# A nanobody against archaeal ribonuclease P protein component 4

The surface this nanobody covered on archaeal ribonuclease P protein component 4 was a mixed one: an acidic helix, a basic helix, a largely nonpolar loop and a neighboring stretch of β-sheet. The protein is a subunit of the enzyme that trims the 5′ ends of precursor tRNAs. Every structure here, and every gain or loss, was estimated by computation rather than measured.

Target sequence: MVYRRKQESELIEIAISRIDRLFSLADEAALEHNFERANRYVELARKIAMKYQYPLPSKYKRRICKHCYNYTLPGVNGRVRTRKGYVSVYCSSCGKHSRFPFFKEIKARRKKLDSKPII

Starting nanobody: QLQLVESGGGLVQPGGSLRLSCEASGFTFSDYDTYWYRQAPGKQRELVAFIYPKQDKKYADSVKGRFTISRDNAKNTVYLQMNSLRPEDTAIYYCVTLVDNGDFEADYWGKGTPVTVSS

Folding the sequences together gives this model.
């Protein structure tokens, strides 16, 4: 009988597939207004990502409150408001606000200015 | 000067169809999540559908099989095709796009387009 060991790369691929499925289930649960289940799915996905040191894609990071780590769906259970020079985020799950500068827009604007030709 | 403009709403009989459009300026839809929300008078705003960059589409249970979200990158426009309309679909429909800012993405809302379904 030949015993076949799983390779480390196969375990990571299975973990990524599980993370993808869990976020899809969280989306579906939130669309049914079942945030308790959505939060559970996100919690499981985060545990898998931490175990394999897999940085979550930004599409999934957008579904997680940075304070309480609950599932966040913009305009449903997480409010995001733009202000002059920063973003203010209110999480309806934990009631905390976070303020973030426009990092990407600021970096893109600086990069464009730095790349102008010198005459 | 980021801007979203919804259009295509109107008065329609039950069983009818409408196609909503959301045209963006100042950013490119293909890089971001785009959402359709609706709010009926005296009710909470609810998520109807959303589309991830390049692929996945999700729908609220109340609209599955009747509504289709899509994106035309050449026109920088997101659509909501609404078929088999019912009186309970009567609402103001809003287009929302997340704009990446590094840590969080800010929501950008259009002014809304009213849809009335009545006999």
């Amino acid at each position: 009988m030949v015993y076949r060991r799983k390779q480390e790369s196969e375990l990571i691929e299975i973990a990524i597939s599980r993370i993808d499925r869990l976020f899809s289930l969280a989306d579906e649960a939130a669309l049914e207004h079942n945030f308790e289940r959505a939060n559970r799915y996100v919690e499981l996905a985060r545990k898998i990502a931490m175990k394999y040191q897999y940085p979550l894609p930004s599409k999934y990071k957008r579904r997680i409150c940075k304070h309480c780590y609950n599932y966040t769906l913009p305009g449903v259970n997480g409010r995001v408001r733009t202000r002059k020079g920063y973003v203010s985020v209110y999480c309806s799950s934990c009631g905390k606000h976070s303020r973030f500068p426009f990092f990407k827009e600021i970096k893109a604007r600086r990069k464009k200015l730095d790349s102008k030709p010198i005459i | 000067q980021l801007q979203l403009v919804e259009s295509g709403g109107g008065l329609v009989q039950p069983g009818g169809s409408l196609r909503l459009s959301c045209e963006a300026s100042g950013f490119t839809f293909s890089d971001y999540d785009t959402y359709w929300y609706r709010q009926a008078p005296g009710k909470q705003r609810e998520l109807v559908a959303f589309i991830y960059p390049k692929q996945d589409k999700k729908y609220a249970d109340s609209v599955k099989g009747r509504f289709t979200i899509s994106r035309d990158n050449a026109k920088n426009t997101v659509y909501l095709q609404m078929n088999s309309l019912r009186p309970e679909d009567t609402a103001i429909y809003y287009c929302v796009t997340l704009v990446d800012n590094g840590d969080f993405e800010a929501d950008y809302w259009g002014k809304g387009t009213p849809v009335t379904v009545s006999s």

Numbering is sequential along each chain, with no antibody scheme applied. At the start, the binder's CDR2 lay against target Ser24, Asp27, Glu28 and Leu31, and its CDR1 faced target Arg62 and Arg63. Its framework covered the target loop from Leu73 to Val76, while CDR3 reached toward the sheet. Each variant was made from the best design so far, the incumbent, and compared with it.

## 1. A106V

Binder Ala106, in CDR3, rested against target Val87. With valine there, the variant ranked lower and could not be placed reliably on the target. A branched side chain may have been too bulky where a methyl group had fitted.

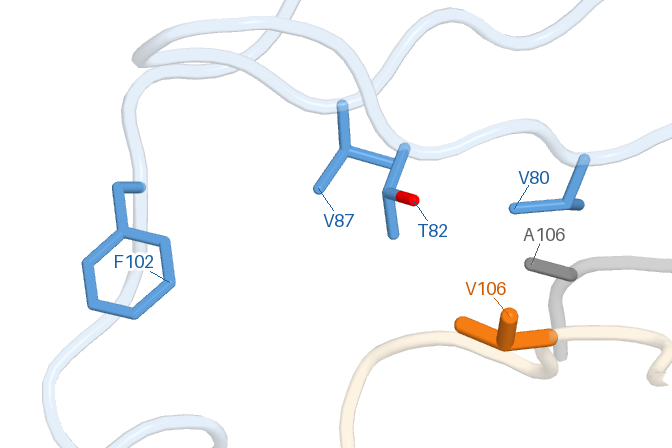
A106V near target Val80, Thr82, Val87 and Phe102, with the old side chain gray, the new one orange and target residues blue. Dashes in these pictures mark polar contacts in a single prediction; the discussion ignores those that don't recur across predictions.

## 2. D103V

In CDR3, binder Asp103 made a backbone hydrogen bond to target Lys66. The valine variant came out ahead in the prediction and became the incumbent. The binder shifted, its Val103 only grazed target Val80, and its Tyr35 stopped packing against target Arg63. So slight a new contact hardly explained the gain; altered loop shape or charge may have mattered more.

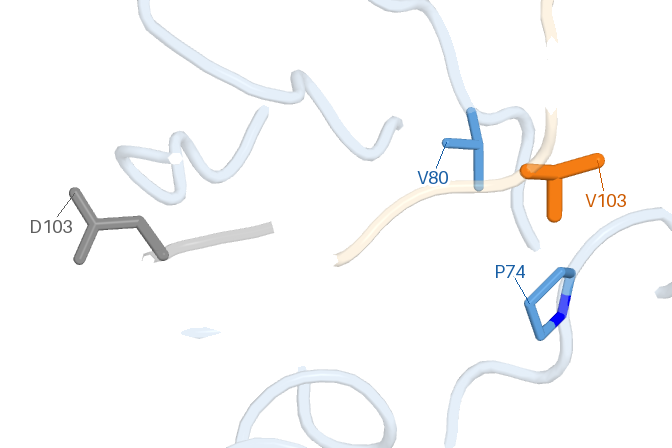
D103V in overlay, beside target Pro74 and Val80.

## 3. K57T+D100Y

Binder Lys57, in CDR2, had no stable partner, while Asp100, in CDR3, lay against target Phe102 and formed a salt bridge with target Arg109. This variant ranked higher, and both changes were carried forward.

The pose moved again. Binder Thr57 still had no partner, Tyr100 made a backbone hydrogen bond to target Thr82, and binder Glu105 gained a salt bridge with target Arg81. CDR3 may have settled better against the sheet, though neither change could be credited alone.

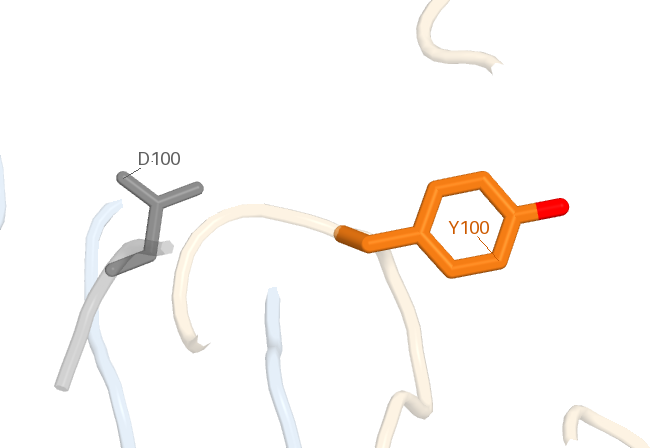
D100Y in overlay, with no target residue near enough to be drawn.

## 4. D107E

By now, binder Asp107 in CDR3 had no persistent contact with the target. Lengthening it to glutamate put the variant far behind, without a dependable pose. The charge was unchanged, and the contacts offered no explanation.

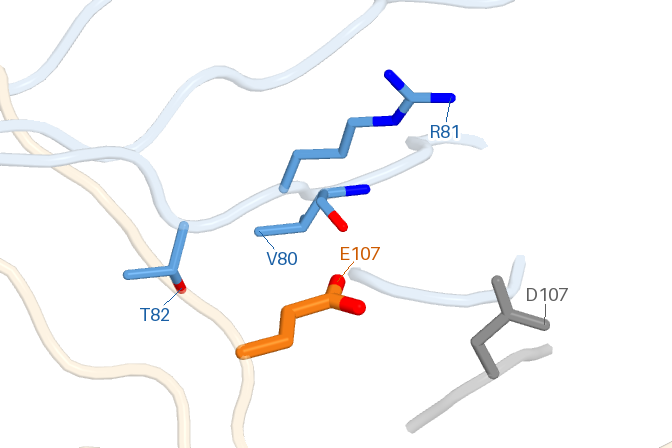
D107E in overlay, near target Val80, Arg81 and Thr82.

## 5. Y32E

Binder Tyr32, in CDR1, just brushed the target's Glu105. Glutamate at this position ranked far lower, and the binder's placement became uncertain. Repulsion between the two carboxylates was one plausible cause, and loss of the ring's support for CDR1 another.

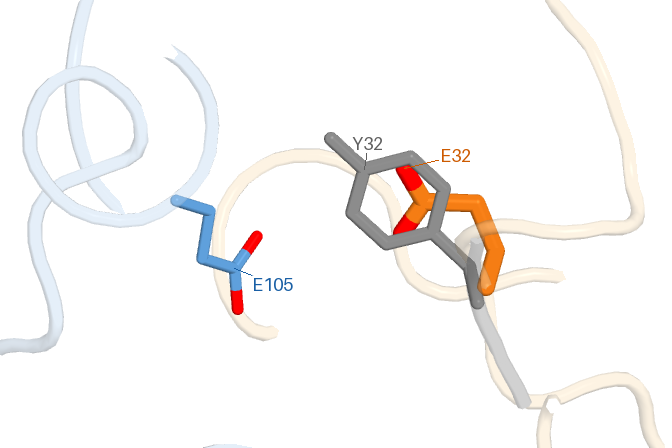
Y32E in overlay, next to target Glu105.

## 6. Y32E+F104Y

The same change at binder Tyr32 was paired with one at CDR3 Phe104, whose ring sat against target Pro74 and Val80. The pair came out far behind, with no convincing pose. An added hydroxyl might have suited that nonpolar patch poorly, but Y32E alone had already caused a large drop.

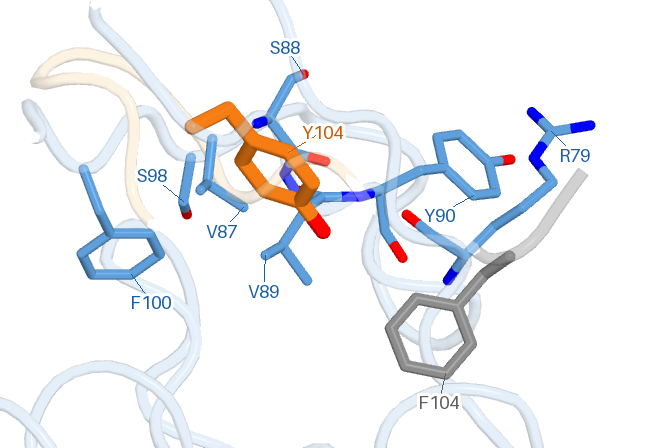
F104Y in overlay, with target Arg79, Val87, Val89 and Phe100.

## 7. V103D

This change restored aspartate at binder Val103, which lightly touched target Thr82. The variant ranked far lower and lacked a well-defined pose. As in variant 2, valine was preferred when this position changed alone, perhaps because a charge was awkward in this arrangement of CDR3.

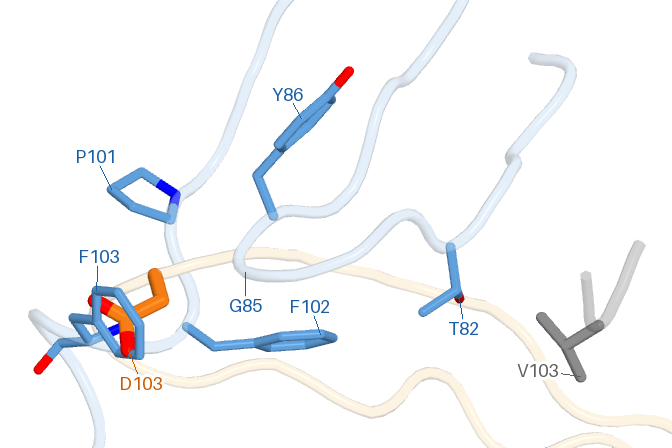
V103D in overlay, near target Thr82, Tyr86 and Phe102.

## 8. Y100D+V103D+D107E

Three CDR3 residues changed together: Tyr100 had a backbone hydrogen bond to target Thr82, Val103 grazed the same threonine, and Asp107 had no lasting partner. The prediction put the variant far behind and settled on no clear complex. Two of the changes had already lost separately, so the part played by Y100D was unresolved.

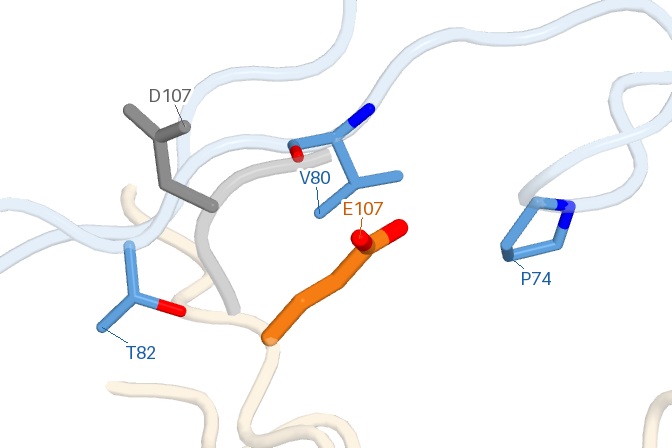
D107E in overlay, with target Pro74, Val80 and Thr82.

## 9. Y52D+Y59M+Y100M

In CDR2, binder Tyr52 hydrogen-bonded to target Asp27 and Arg63 and leaned on target Lys59, while binder Tyr59 skimmed target Leu31. Binder Tyr100 had its backbone bond to target Thr82. Replacing all three tyrosines ranked far lower and left the pose in doubt. Y52D was a reasonable suspect, since it swapped a long hydrogen-bonding side chain for a short acid near target Asp27.

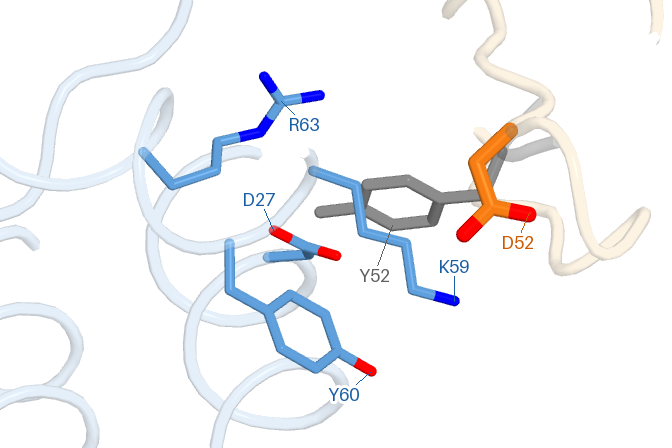
Y52D in overlay, among target Asp27, Lys59, Tyr60 and Arg63.

## 10. F29V+E105A

Binder Phe29, in CDR1, made no regular target contact, whereas binder Glu105, in CDR3, lay along target Arg81 and paired with its charge. The variant fell far behind, and no reliable pose emerged. Alanine could not keep the salt bridge, though shrinking a phenylalanine that usually supports CDR1 from within may also have hurt.

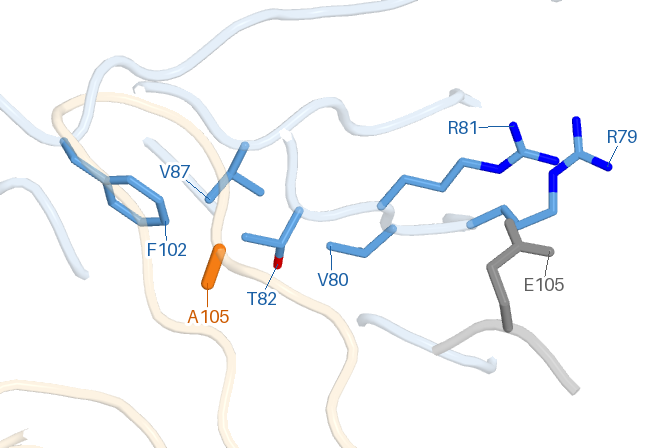
E105A in overlay, near target Arg79, Val80, Arg81 and Thr82.

## 11. S30P+Y100D+D107E

Neither binder Ser30, in CDR1, nor Asp107 engaged the target consistently; of the three, only Tyr100 did, at target Thr82. This combination ranked far lower, with uncertain placement. D107E could have accounted for that by itself, leaving the effects of the proline and the extra acid unknown.

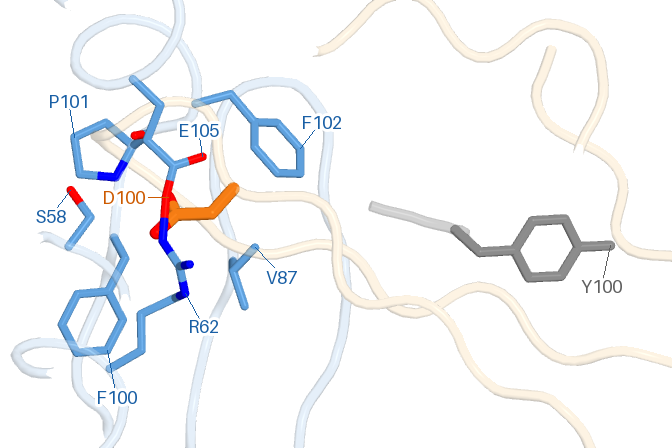
Y100D in overlay, with target Ser58, Arg62, Phe102 and Glu105.

## 12. Y52W+G102P+F104R

Binder Tyr52 bridged target Asp27 and Arg63. In CDR3, Gly102 made glancing contact with target Thr82, and Phe104 covered target Pro74 and Val80. The variant came out far behind and could not be positioned with confidence. Each change had a possible cost: tryptophan lacked the bridging hydroxyl, proline restricted a flexible backbone, and arginine brought charge to a nonpolar patch.

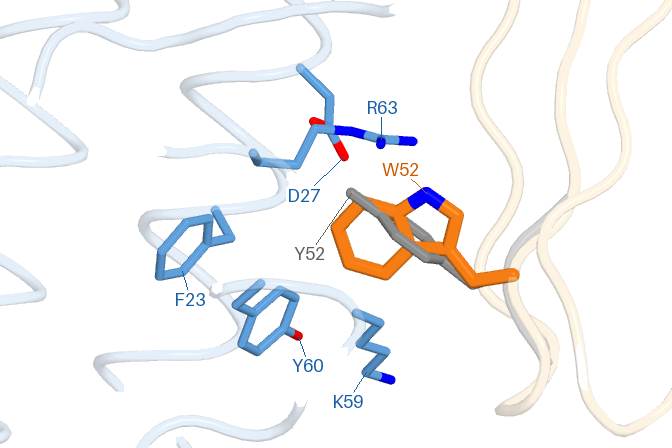
Y52W in overlay, beside target Phe23, Asp27, Lys59 and Arg63.

## 13. Y32W+Y35N+F104Y

In CDR1, Tyr32 brushed target Glu105, and Tyr35 hydrogen-bonded to target Arg63 while sharing target Pro74 with binder Phe104. Changing all three gave a far lower rank and no trustworthy pose. Asparagine was probably too short to do both jobs of binder Tyr35, although its effect was not isolated.

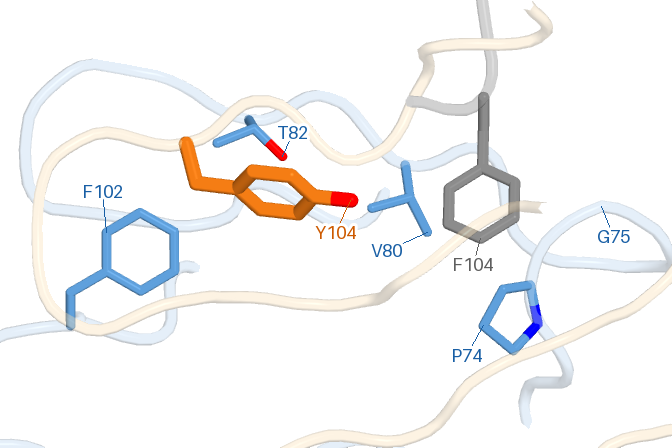
F104Y in overlay, near target Pro74, Gly75, Val80 and Phe102.

## 14. F50R+Y59H

Both changes fell in CDR2, where Phe50 pressed against target Asp27 and Leu73 and Tyr59 just reached target Leu31. The variant finished far behind, its pose unresolved. Arginine might seem a good partner for target Asp27, but the site may have needed a nonpolar ring, and target Arg63 was also nearby. The histidine's share was unknown.

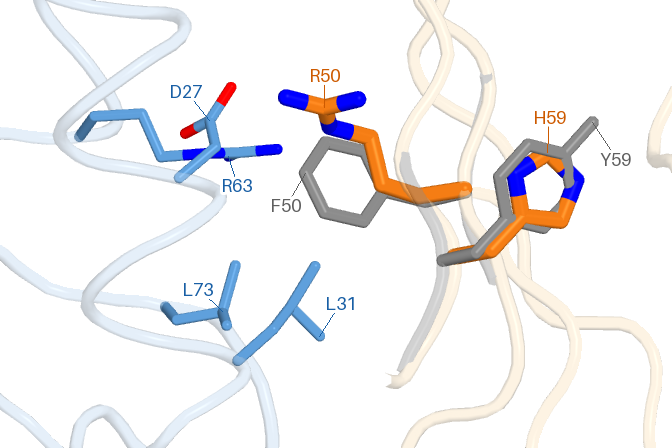
F50R+Y59H in overlay, with target Asp27, Leu31, Arg63 and Leu73.

## 15. D33I+Y35F+K58L

CDR1 held target Arg63 through a salt bridge from Asp33 and a hydrogen bond from Tyr35. In CDR2, Lys58 hydrogen-bonded to target Ser24 and ran along target Asp27 and Glu28. The three nonpolar replacements ranked far lower and yielded no credible complex. Together they removed polar groups matched to both helices, which probably outweighed any added hydrophobic contact.

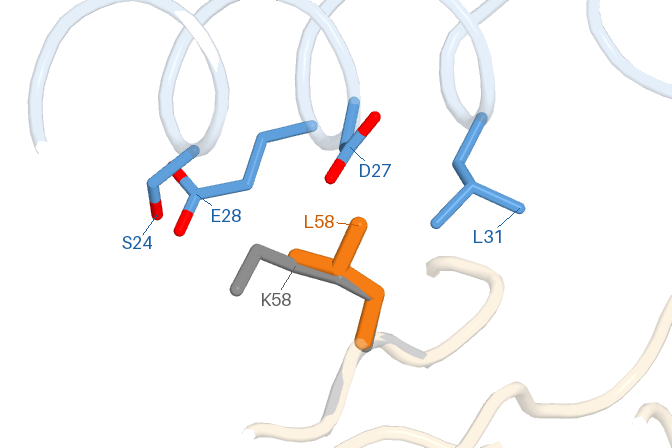
K58L in overlay, beside target Ser24, Asp27, Glu28 and Leu31.

## 16. Y35Q+G102N+F104L

Binder Tyr35 touched target Arg63 and Pro74, binder Gly102 skimmed target Thr82, and binder Phe104 lay on target Pro74 and Val80. This set came out far behind, without a secure pose. Losing both rings around target Pro74 was a plausible reason, though the loop may also have needed glycine's flexibility.

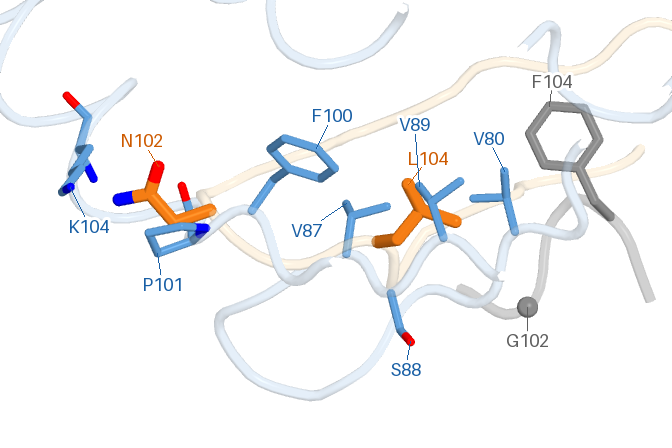
G102N+F104L in overlay, near target Val80, Val87, Phe100 and Pro101.

## 17. F50N

Here binder Phe50, which rested on target Asp27 and Leu73, changed alone. Asparagine ranked far lower, and the binder had no reliable placement. Taken with variant 14, this suggested that the position needed a broad nonpolar face that neither polar replacement supplied.

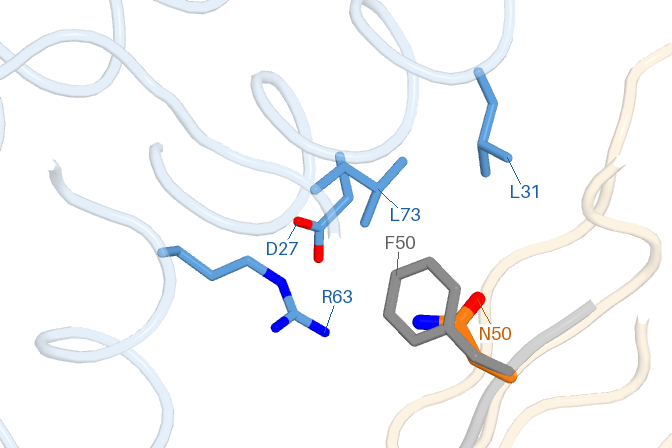
F50N in overlay, among target Asp27, Leu31, Arg63 and Leu73.

## 18. T57P+V103D+D107E

Binder Thr57 and Asp107 had no steady partners, and Val103 only grazed target Thr82. The variant came out ahead and became the incumbent, with all three changes kept.

It adopted a different pose. Binder Asp103 made a main-chain hydrogen bond with the main chain of target Ile106, and binder Glu107 made another with that of target Phe102. Glu107 also lay against target Val87 and formed a salt bridge with target Arg62, perhaps helped by its extra length. Binder Pro57 had no stable contact.

V103D and D107E had each lost heavily alone, and also together alongside Y100D. Their value apparently depended on a rearranged CDR3 running along the target backbone. Whether that required gaining Pro57, keeping Tyr100 or both could not be separated.

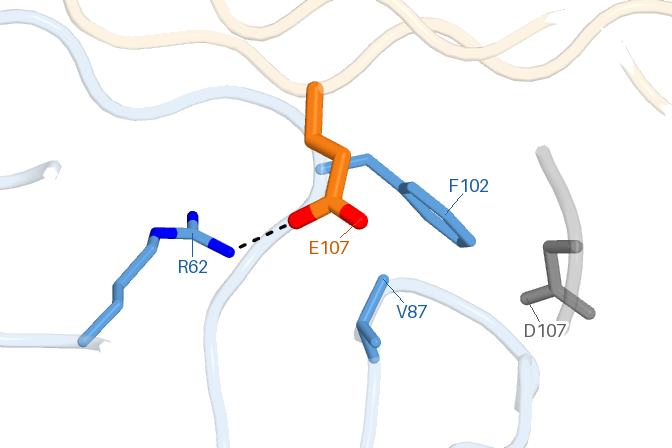
D107E in overlay, with target Arg62, Val87 and Phe102.

## 19. Y35D+E105D+A106V

In the new pose, binder Tyr35 still hydrogen-bonded to target Arg63. Binder Glu105 hydrogen-bonded to target Ser58, paired backbones with target Lys104 and touched target Ile106, while binder Ala106 sat against target Phe103. The variant ranked far lower, with no clear pose. The two shorter aspartates may have failed to reach their partners, and valine may have crowded the paired backbones.

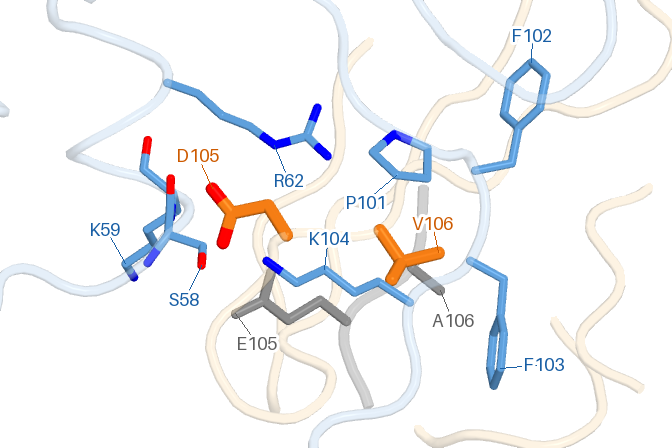
E105D+A106V in overlay, near target Ser58, Arg62, Phe103 and Lys104.

## The final design

Variant 18 was the best overall and ranked far higher than the start, from which it differed by K57P+D100Y+D107E.

Final nanobody: QLQLVESGGGLVQPGGSLRLSCEASGFTFSDYDTYWYRQAPGKQRELVAFIYPKQDPKYADSVKGRFTISRDNAKNTVYLQMNSLRPEDTAIYYCVTLVYNGDFEAEYWGKGTPVTVSS

Its interface was predicted with confidence. CDR3 ran along target residues Phe102 to Ile106, with binder Leu98 against target Arg62 and binder Tyr100 against target Ser58 and Lys59.

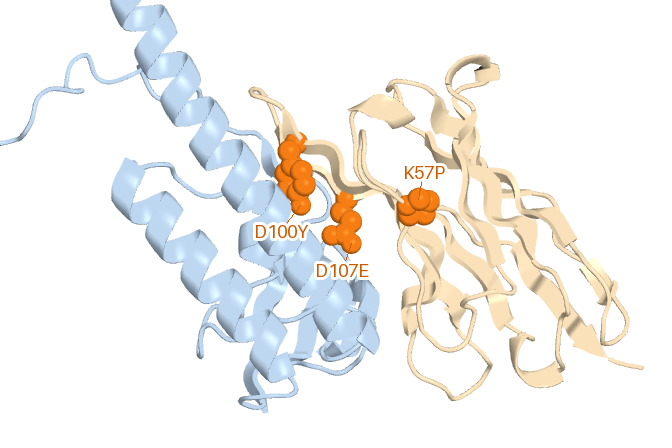
The whole final complex, with the target pale blue, the binder pale orange and side chains that differ from the start as orange spheres.

## What this target wants from a binder

On the helices, the predictions favored aromatic packing edged with polar groups. Binder Phe50 offered a nonpolar ring to target Asp27 and Leu31, and binder Lys58 a long, positive side chain to target Ser24, Asp27 and Glu28. Tyrosines at binder positions 35 and 52 supplied hydrogen bonds to target Arg63. Of these four, only Phe50 was tested alone.

Across the target's nonpolar loop and sheet, the modelled interface used large hydrophobic framework residues, binder Tyr37, Leu47 and Trp109, with Gln44 and Arg45 alongside. None was varied.

In CDR3, the predictions favored a combination: backbone pairing through Asp103, Glu105 and Glu107, with the glutamates long enough to reach target Ser58 and Arg62, and an aromatic Phe104 and small Ala106 against target Phe103. They went against polar replacements at binder position 50, an acid at 32, valine at 106, and combinations that stripped away the rings or polar groups facing the helices. Aspartate at 103 and glutamate at 107 were favored only as a pair, in a binder that also carried Pro57 and Tyr100.